The target was a bacterial DUF1801 domain-containing protein.

Target sequence: MPKAKFGTFDDLLQITEEAVRPIAIALRETVFKVDQNACEVVRLGDRAATYGVGPRKMLDGYAYILPYKGWVNLGFYQGIDLADPKELLEGTGAKMRHVKIRSVDDAKRSDVQALIKAALTRRKETVRS

Starting minibinder sequence: MKKKDALYEMLVFLDENEELDDGDDPDYQIFRHGMMGGKLDVEKLYKAFMKLVKKYKLKTDEKVKEYIKVFEQ

Modelled complex:
Amino acid sequence: MPKAKFGTFDDLLQITEEAVRPIAIALRETVFKVDQNACEVVRLGDRAATYGVGPRKMLDGYAYILPYKGWVNLGFYQGIDLADPKELLEGTGAKMRHVKIRSVDDAKRSDVQALIKAALTRRKETVRS
Amino acid sequence: MKKKDALYEMLVFLDENEELDDGDDPDYQIFRHGMMGGKLDVEKLYKAFMKLVKKYKLKTDEKVKEYIKVFEQ
């Protein structure tokens, strides 16, 4: 059976370590709490769910959920542009940054919500046709 | 232009290629995962990018050629 490039969030959970699944679910809930209209594209080829103002990955996306062993990366395509007063952001790339989320409680924190909101706002300001 | 800036633009270029988007190619997987998380290894990612260009005969425009020049010192 060829590997599907796209799928549902449940499809992503099926390839996610069981211990990490509650964290990924809580993060997804947090994204939709901040952005009720998020365009979710679950990219099984990337093993990630992406969230944007539209369906394009790099051009429309503001965040992604990428499960690892033992944690979930909540990533931001324009992370370098985000105010980060609590120094939650990690990464060495030109623009992309992430927060490692290690518990359901961490996925629900107000500072995590604030980062998602800032990323959404930044993408709305910069999106290109 | 710094090497990490060039890698970011290379990711944008690869993302626009329908044959590679979310593909199962191991060099694409190396490049994508290195860019989305973990520690950035610029030389490893550049090598993966160049393998993809050669393997899929990707048509590089003048902008992509400038990104490649950043690594060809």

All structures and binding effects described here were computed, and none should be taken as a laboratory measurement.

The first candidate carried D21I, replacing an acidic loop residue of the binder with a hydrophobic one. The starting design had no reliable placement on the target, so D21 had no assignable partners. The candidate ranked about the same and was just as hard to place. The start remained the working design.

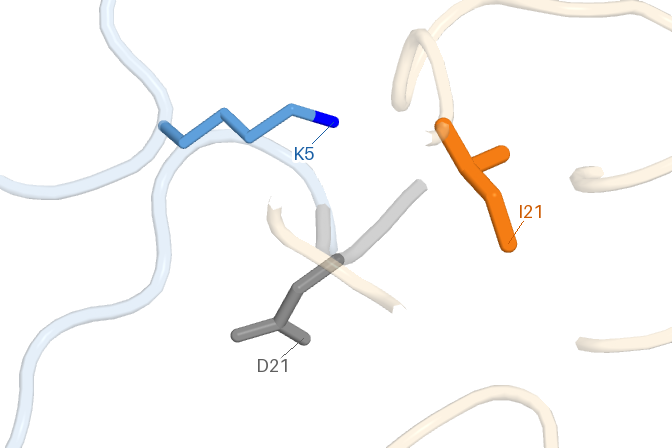
D21I near target K5, with the old binder laid onto the new pose; the old side chain is gray, the new one orange and the target's residues blue. These views use one predicted model apiece and draw its polar contacts as dashes; the description keeps to bonds found in a majority of the models.

Y8T+D22E+G38I shrank an aromatic residue in helix 1, lengthened a loop acid and put a branched side chain on a loop glycine, all at positions with unknown contacts. This candidate ranked lower and was dropped. It too lacked a dependable pose, leaving no structural explanation.

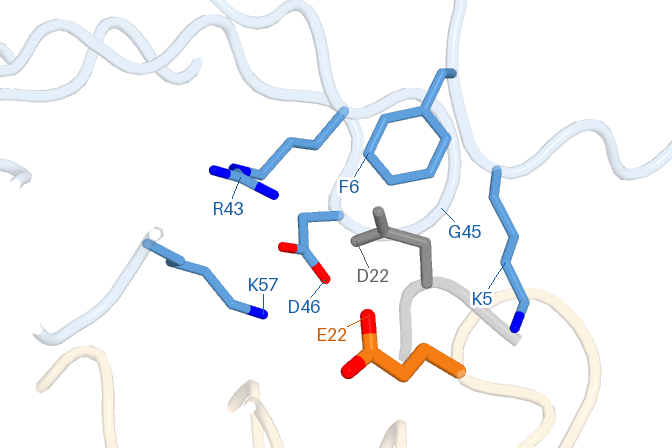
D22E with target K5, F6, R43, G45, D46 and K57.

Y8F+Q29S removed the tyrosine hydroxyl in helix 1 and shortened a polar side chain in helix 2, again with no known partners. The pair was predicted to be harmful. The binder's position stayed unresolved, so neither swap could be singled out.

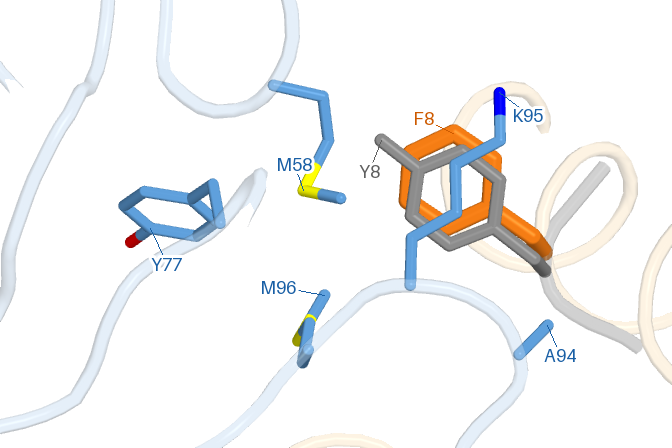
Y8F among target M58, Y77, A94, K95 and M96.

G38D gave the loop glycine, whose surroundings were still undefined, a short acidic side chain. The candidate was predicted to bind more tightly and became the working design. It now had a credible pose, with binder D38 forming a salt bridge to target K100, a hydrogen bond to H98 and a backbone hydrogen bond to T92. These probably anchored the loop well enough to outweigh the like charge of target E90 nearby.

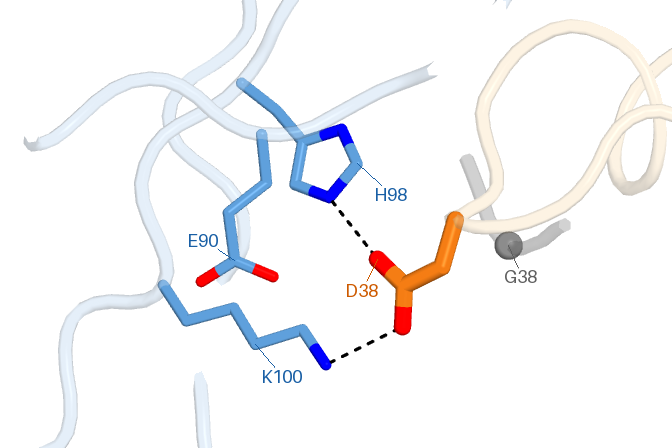
G38D beside target E90, H98 and K100.

Y8F+H33S+M35F altered both helices. Binder Y8 had rested against target M58, K95 and M96, while H33 grazed R47 and Y68, and M35 grazed M96. The result was a poorer predicted binder that could no longer be placed reliably. Any of the swaps might have been responsible.

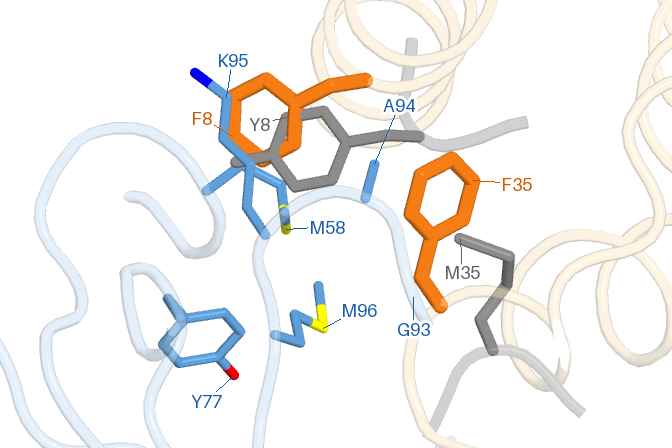
Y8F and M35F with target M58, Y77, K95 and M96.

V12M+M35W enlarged two hydrophobic binder residues, of which V12 had sat against target M58 and M35 had only brushed M96. It was predicted to bind more weakly, and the pose became uncertain. There may have been too little room for the extra bulk at one or both sites.

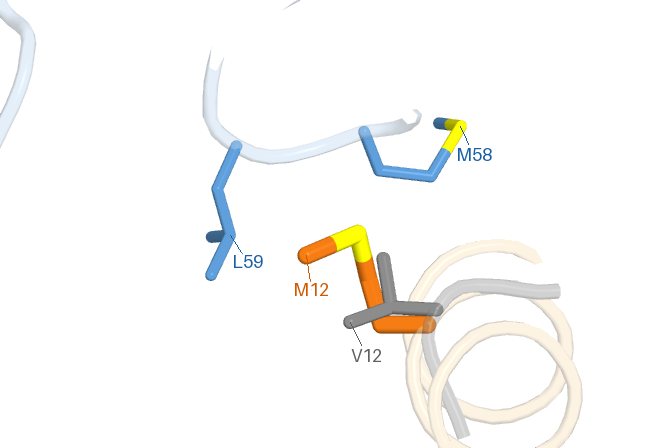
V12M next to target M58 and L59.

M35E+M36Y+L40I changed the end of helix 2 and the following loop. Binder M35 had lain at the edge of target M96, M36 had packed against Y64 and L66, and L40 had made a backbone hydrogen bond to T92. The candidate ranked lower, with no settled pose. Added charge or bulk beside a hydrophobic patch was a possible cause.

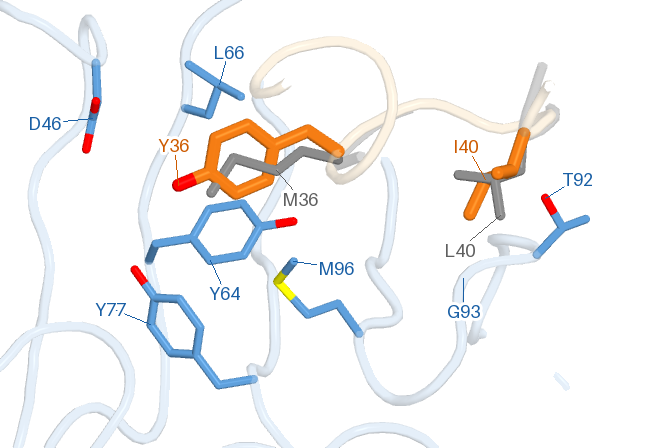
M36Y and L40I with target Y64, L66, T92, G93 and M96.

R32N put a small neutral amide in helix 2, where the arginine had leaned on target D46 and formed a salt bridge with it. This was a far better predicted binder and became the working design. N32 only skimmed target D46 and K57. Binder H33 gained a hydrogen bond to the D46 backbone, while binder D15 lost its salt bridge to K57. Despite its attractive charge pairing, the long arginine had probably kept the helix from settling against this target loop.

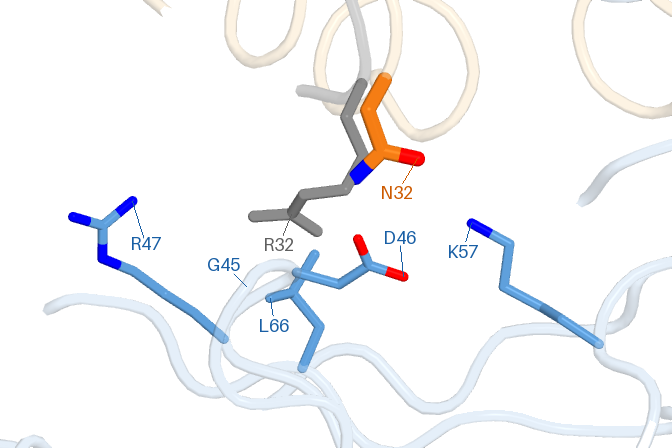
R32N with target G45, D46, R47, K57 and L66.

E18D+N32A+G37S changed three lightly engaged binder residues: E18 in helix 1 had brushed target K5, N32 had brushed D46 and K57, and loop residue G37 had brushed G91 and H98. The combination ranked higher, and all three swaps were kept. D18 had no lasting contact, A32 just reached target D46, and S37 lay lightly against Y68 and H98. Binder D38 gained a main-chain-to-main-chain hydrogen bond with target T92, suggesting a better seated loop.

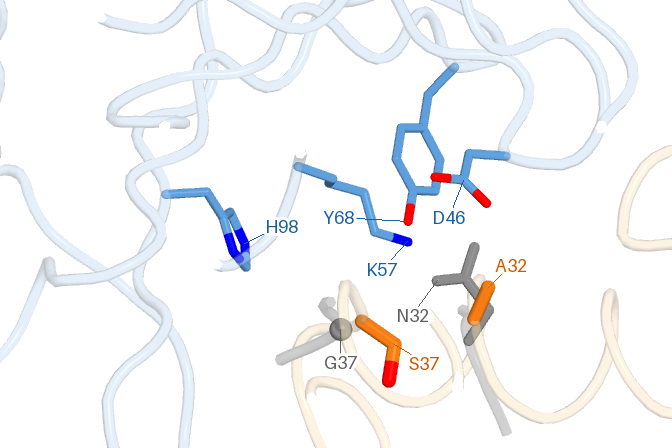
N32A and G37S with target D46, K57, Y68 and H98.

D18E restored the longer acid where the aspartate had no regular partner. The swap was predicted to be harmless but offered no gain, and it was not kept. E18 found no steady contact either, so shortening it had probably contributed little to the preceding improvement.

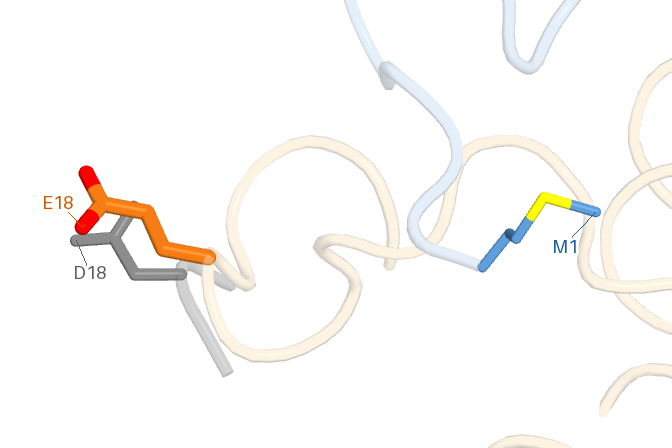
D18E with target M1.

S37G took away the serine side chain, which had lightly touched target Y68 and H98. This reversal was predicted to be harmful, and serine stayed. Glycine still grazed those residues and G91, but binder D38 lost its bond between backbones with target T92, and binder L40 came off G93. Serine therefore seemed to help by holding the loop in shape better than a flexible glycine could.

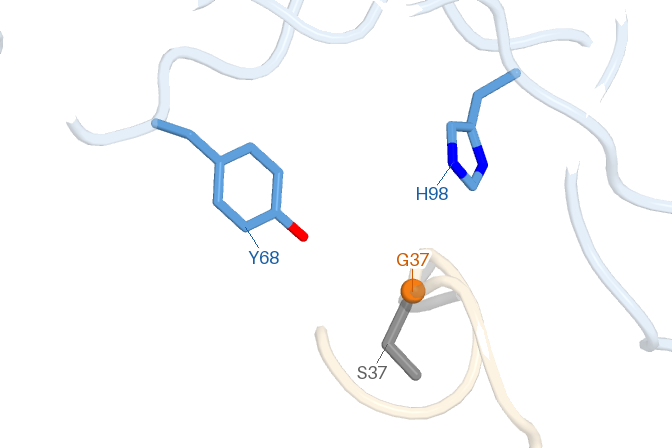
S37G beside target Y68 and H98.

D18E+D21I combined two earlier swaps at binder positions that had no persistent contact. The candidate was predicted to bind more tightly and became the working design. E18 now lay against target F6 and formed a salt bridge with R43, while I21 remained unengaged. Since D18E alone had made no difference, isoleucine may have shifted the adjoining loop so that the longer acid could reach its partners.

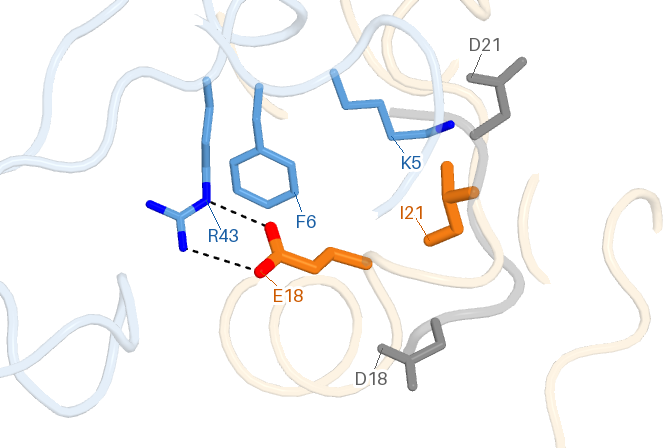
D18E and D21I with target K5, F6 and R43, the old binder laid onto the new pose.

In I21W+G23E+M36L, the binder gave up I21, which had been free of the target, loop residue G23, which had skimmed K5 and G45, and M36, which had rested on Y64 and L66. It ranked far lower. W21 brushed target K5, E23 formed a salt bridge with it, and L36 contacted Y64 and M96 but not L66. Binder Y8 also lost target M96, and E18 lost F6. The new polar contacts apparently could not make up for disturbed packing, though no swap was isolated.

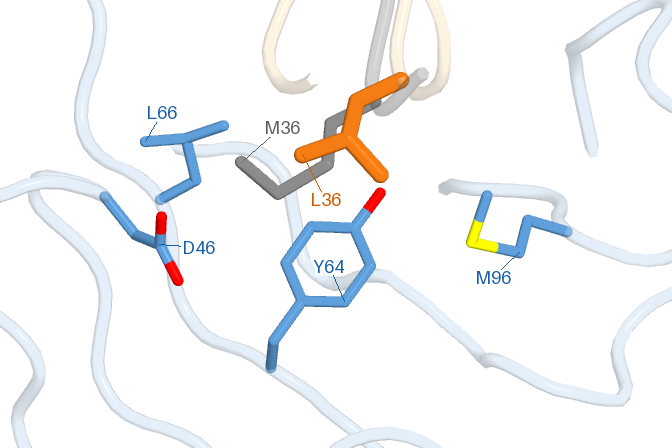
M36L among target D46, Y64, L66 and M96.

Q29Y+D38Y introduced two tyrosines. Binder Q29 had made only glancing contact with target G45, whereas D38 had bonded to T92, H98 and K100. The candidate was predicted to bind far more weakly and had no trustworthy pose. Loss of the aspartate anchor was the likelier cause, although Y29 could have contributed.

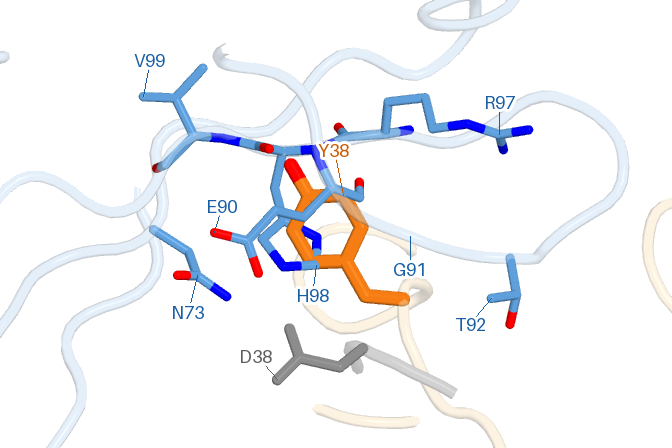
D38Y near target E90, G91, T92 and H98, with the variant laid onto the earlier design's pose.

H33Q+M35D+S37G replaced a histidine that had hydrogen-bonded to the backbone of target G45 and D46 and packed against D46 and R47. Binder M35 had brushed M96, and S37 had brushed Y68, G91 and H98. This was a far poorer predicted binder. Q33 retained only the D46 bond, and D35 pressed a charge against hydrophobic target M96. Binder K4 lost target T92 and G93, and Y8 lost M96. These changes plausibly added to the cost already seen for G37.

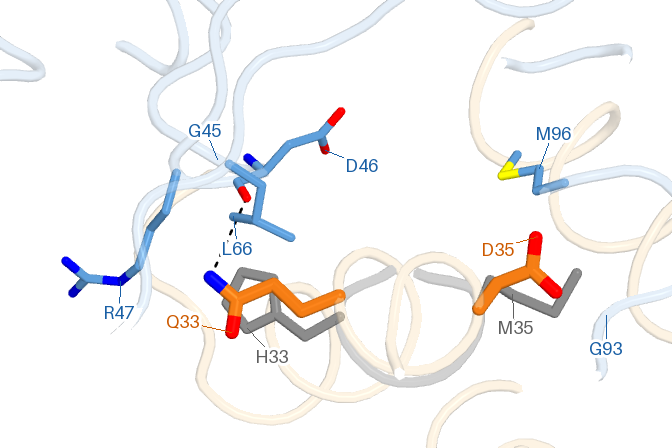
H33Q and M35D with target G45, D46, R47 and M96.

I21T+D38T put threonine at the binder's unengaged position 21 and in place of the aspartate that held target T92, H98 and K100. The candidate ranked lower. T21 gained a backbone hydrogen bond to target K5, and T38 preserved the bonds to T92 and H98. However, the K100 salt bridge was gone, as was binder K4's bond to T92. The charge at 38 thus appeared worth having, even beside target E90.

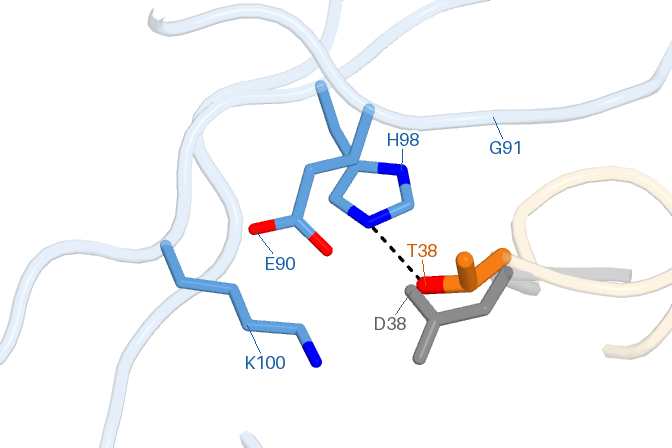
D38T with target E90, G91, H98 and K100.

L11I+I21L+Y28I reached into both helices and the loop between them. Binder L11 had packed against target M58 and M96, I21 had no partner, and Y28 had covered G45 and D46 while hydrogen-bonding to D46 and K57. Together the swaps were predicted to be very harmful. L21 gained a backbone bond to target K5, but I11 kept only M58, I28 scarcely reached G45, and binder K4 and D15 lost hydrogen bonds. Isoleucine lacks both the reach and the hydroxyl of tyrosine, which probably explained part of the decline.

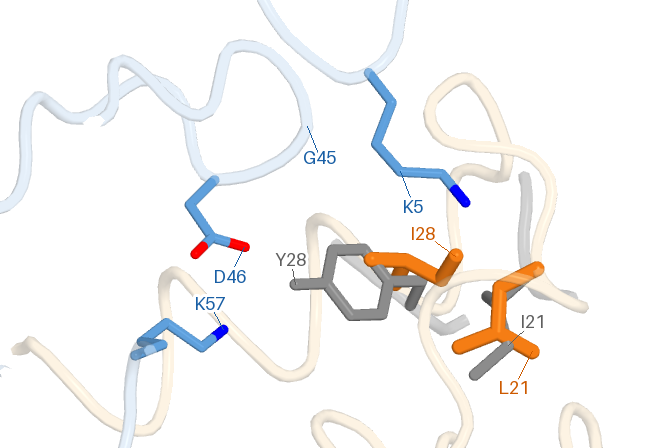
Y28I and I21L with target K5, G45, D46 and K57.

D22Q+M36Y+D38Y changed an unengaged binder loop acid, the methionine on target Y64 and L66, and the aspartate bonded to T92, H98 and K100. It ranked far lower. Q22 grazed target K5, while Y36 packed broadly and hydrogen-bonded to D46 and Y77. Y38 lay across target E90, G91 and T92, keeping its backbone bonds but losing H98 and K100. The added aromatic contact seemed a poor substitute for those specific polar interactions, though Y36 may have carried its own cost.

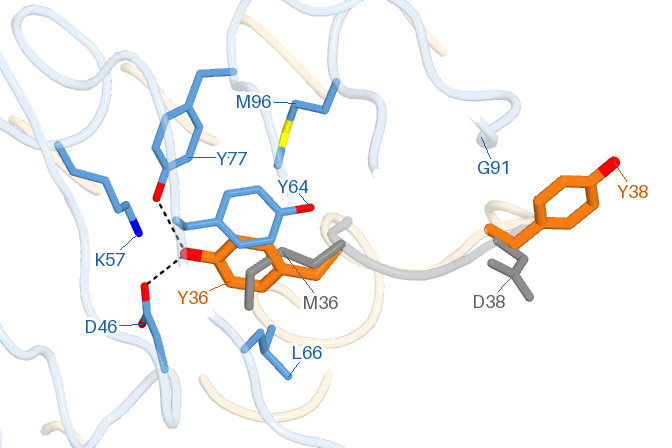
M36Y and D38Y with target D46, Y64, L66, Y77, G91 and M96.

K4H+D22A+D24E altered two binder loop acids without steady partners, along with a helix 1 lysine that had run along target T92, G93 and A94 and bonded to the T92 backbone. Predicted binding was essentially unchanged, and the working design stood. H4 kept target G93 and A94 but lost T92, A22 and E24 brushed target K5 and A4 respectively, and binder E18 gained a backbone bond to K5. Small losses and gains may have cancelled.

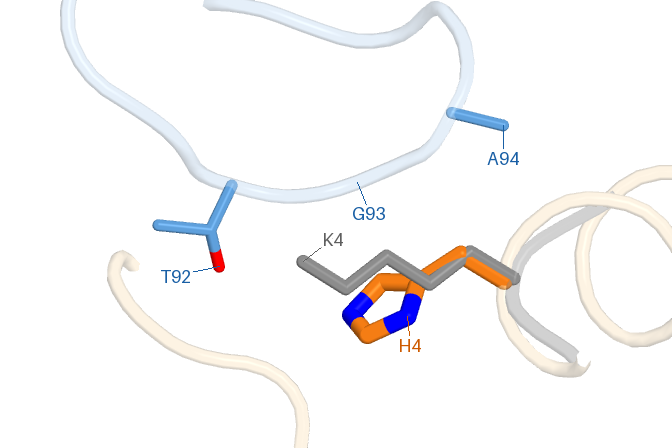
K4H beside target T92, G93 and A94.

The best design overall was the one formed by D18E+D21I. It differed from the start by D21I+R32A+G37S+G38D, position 18 having returned to glutamate. It ranked far higher than the start and had a confidently predicted interface.

Final sequence: MKKKDALYEMLVFLDENEELIDGDDPDYQIFAHGMMSDKLDVEKLYKAFMKLVKKYKLKTDEKVKEYIKVFEQ

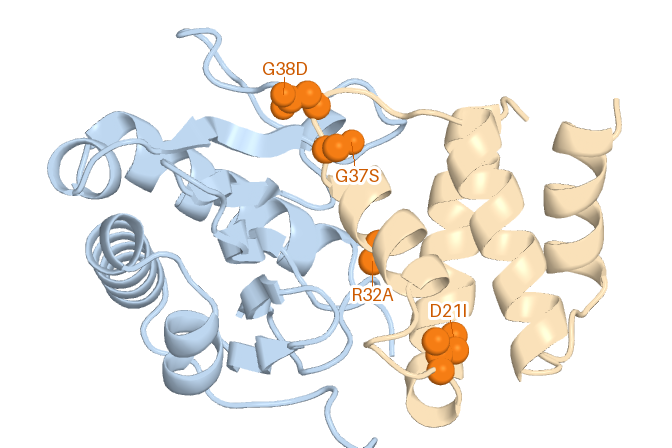
The whole final complex, with the target pale blue, the binder pale orange and the side chains that differ from the start as orange spheres.

Against this target, the predictions favored a binder loop anchored by aspartate at 38, pairing with target K100 and H98 while its backbone, like that of L40, bonded to T92. Serine was preferred to glycine at 37. In helix 2 they favored a small neutral residue at 32, with Y28 and H33 supplying rings and hydrogen bonds around target G45 and D46, and a flexible methionine at 36 over Y64 and L66.

In helix 1, the favored design gathered hydrophobic Y8, L11 and V12 around target M58, with Y8 and L11 also reaching M96. Binder D15 bonded to the backbone of K57 and M58, and E18 reached R43 when accompanied by I21. Binder positions 4, 22 and 24 appeared more tolerant.

The predictions argued most directly against arginine at 32 and glycine at 37 or 38. On the weaker evidence of combined swaps, they also disfavored an uncharged residue at 38, an acid or aromatic at 35, and replacing Y8, Y28, H33 or M36. An extra salt bridge or broader contact was not enough to make a better predicted binder when the rest of the fit suffered.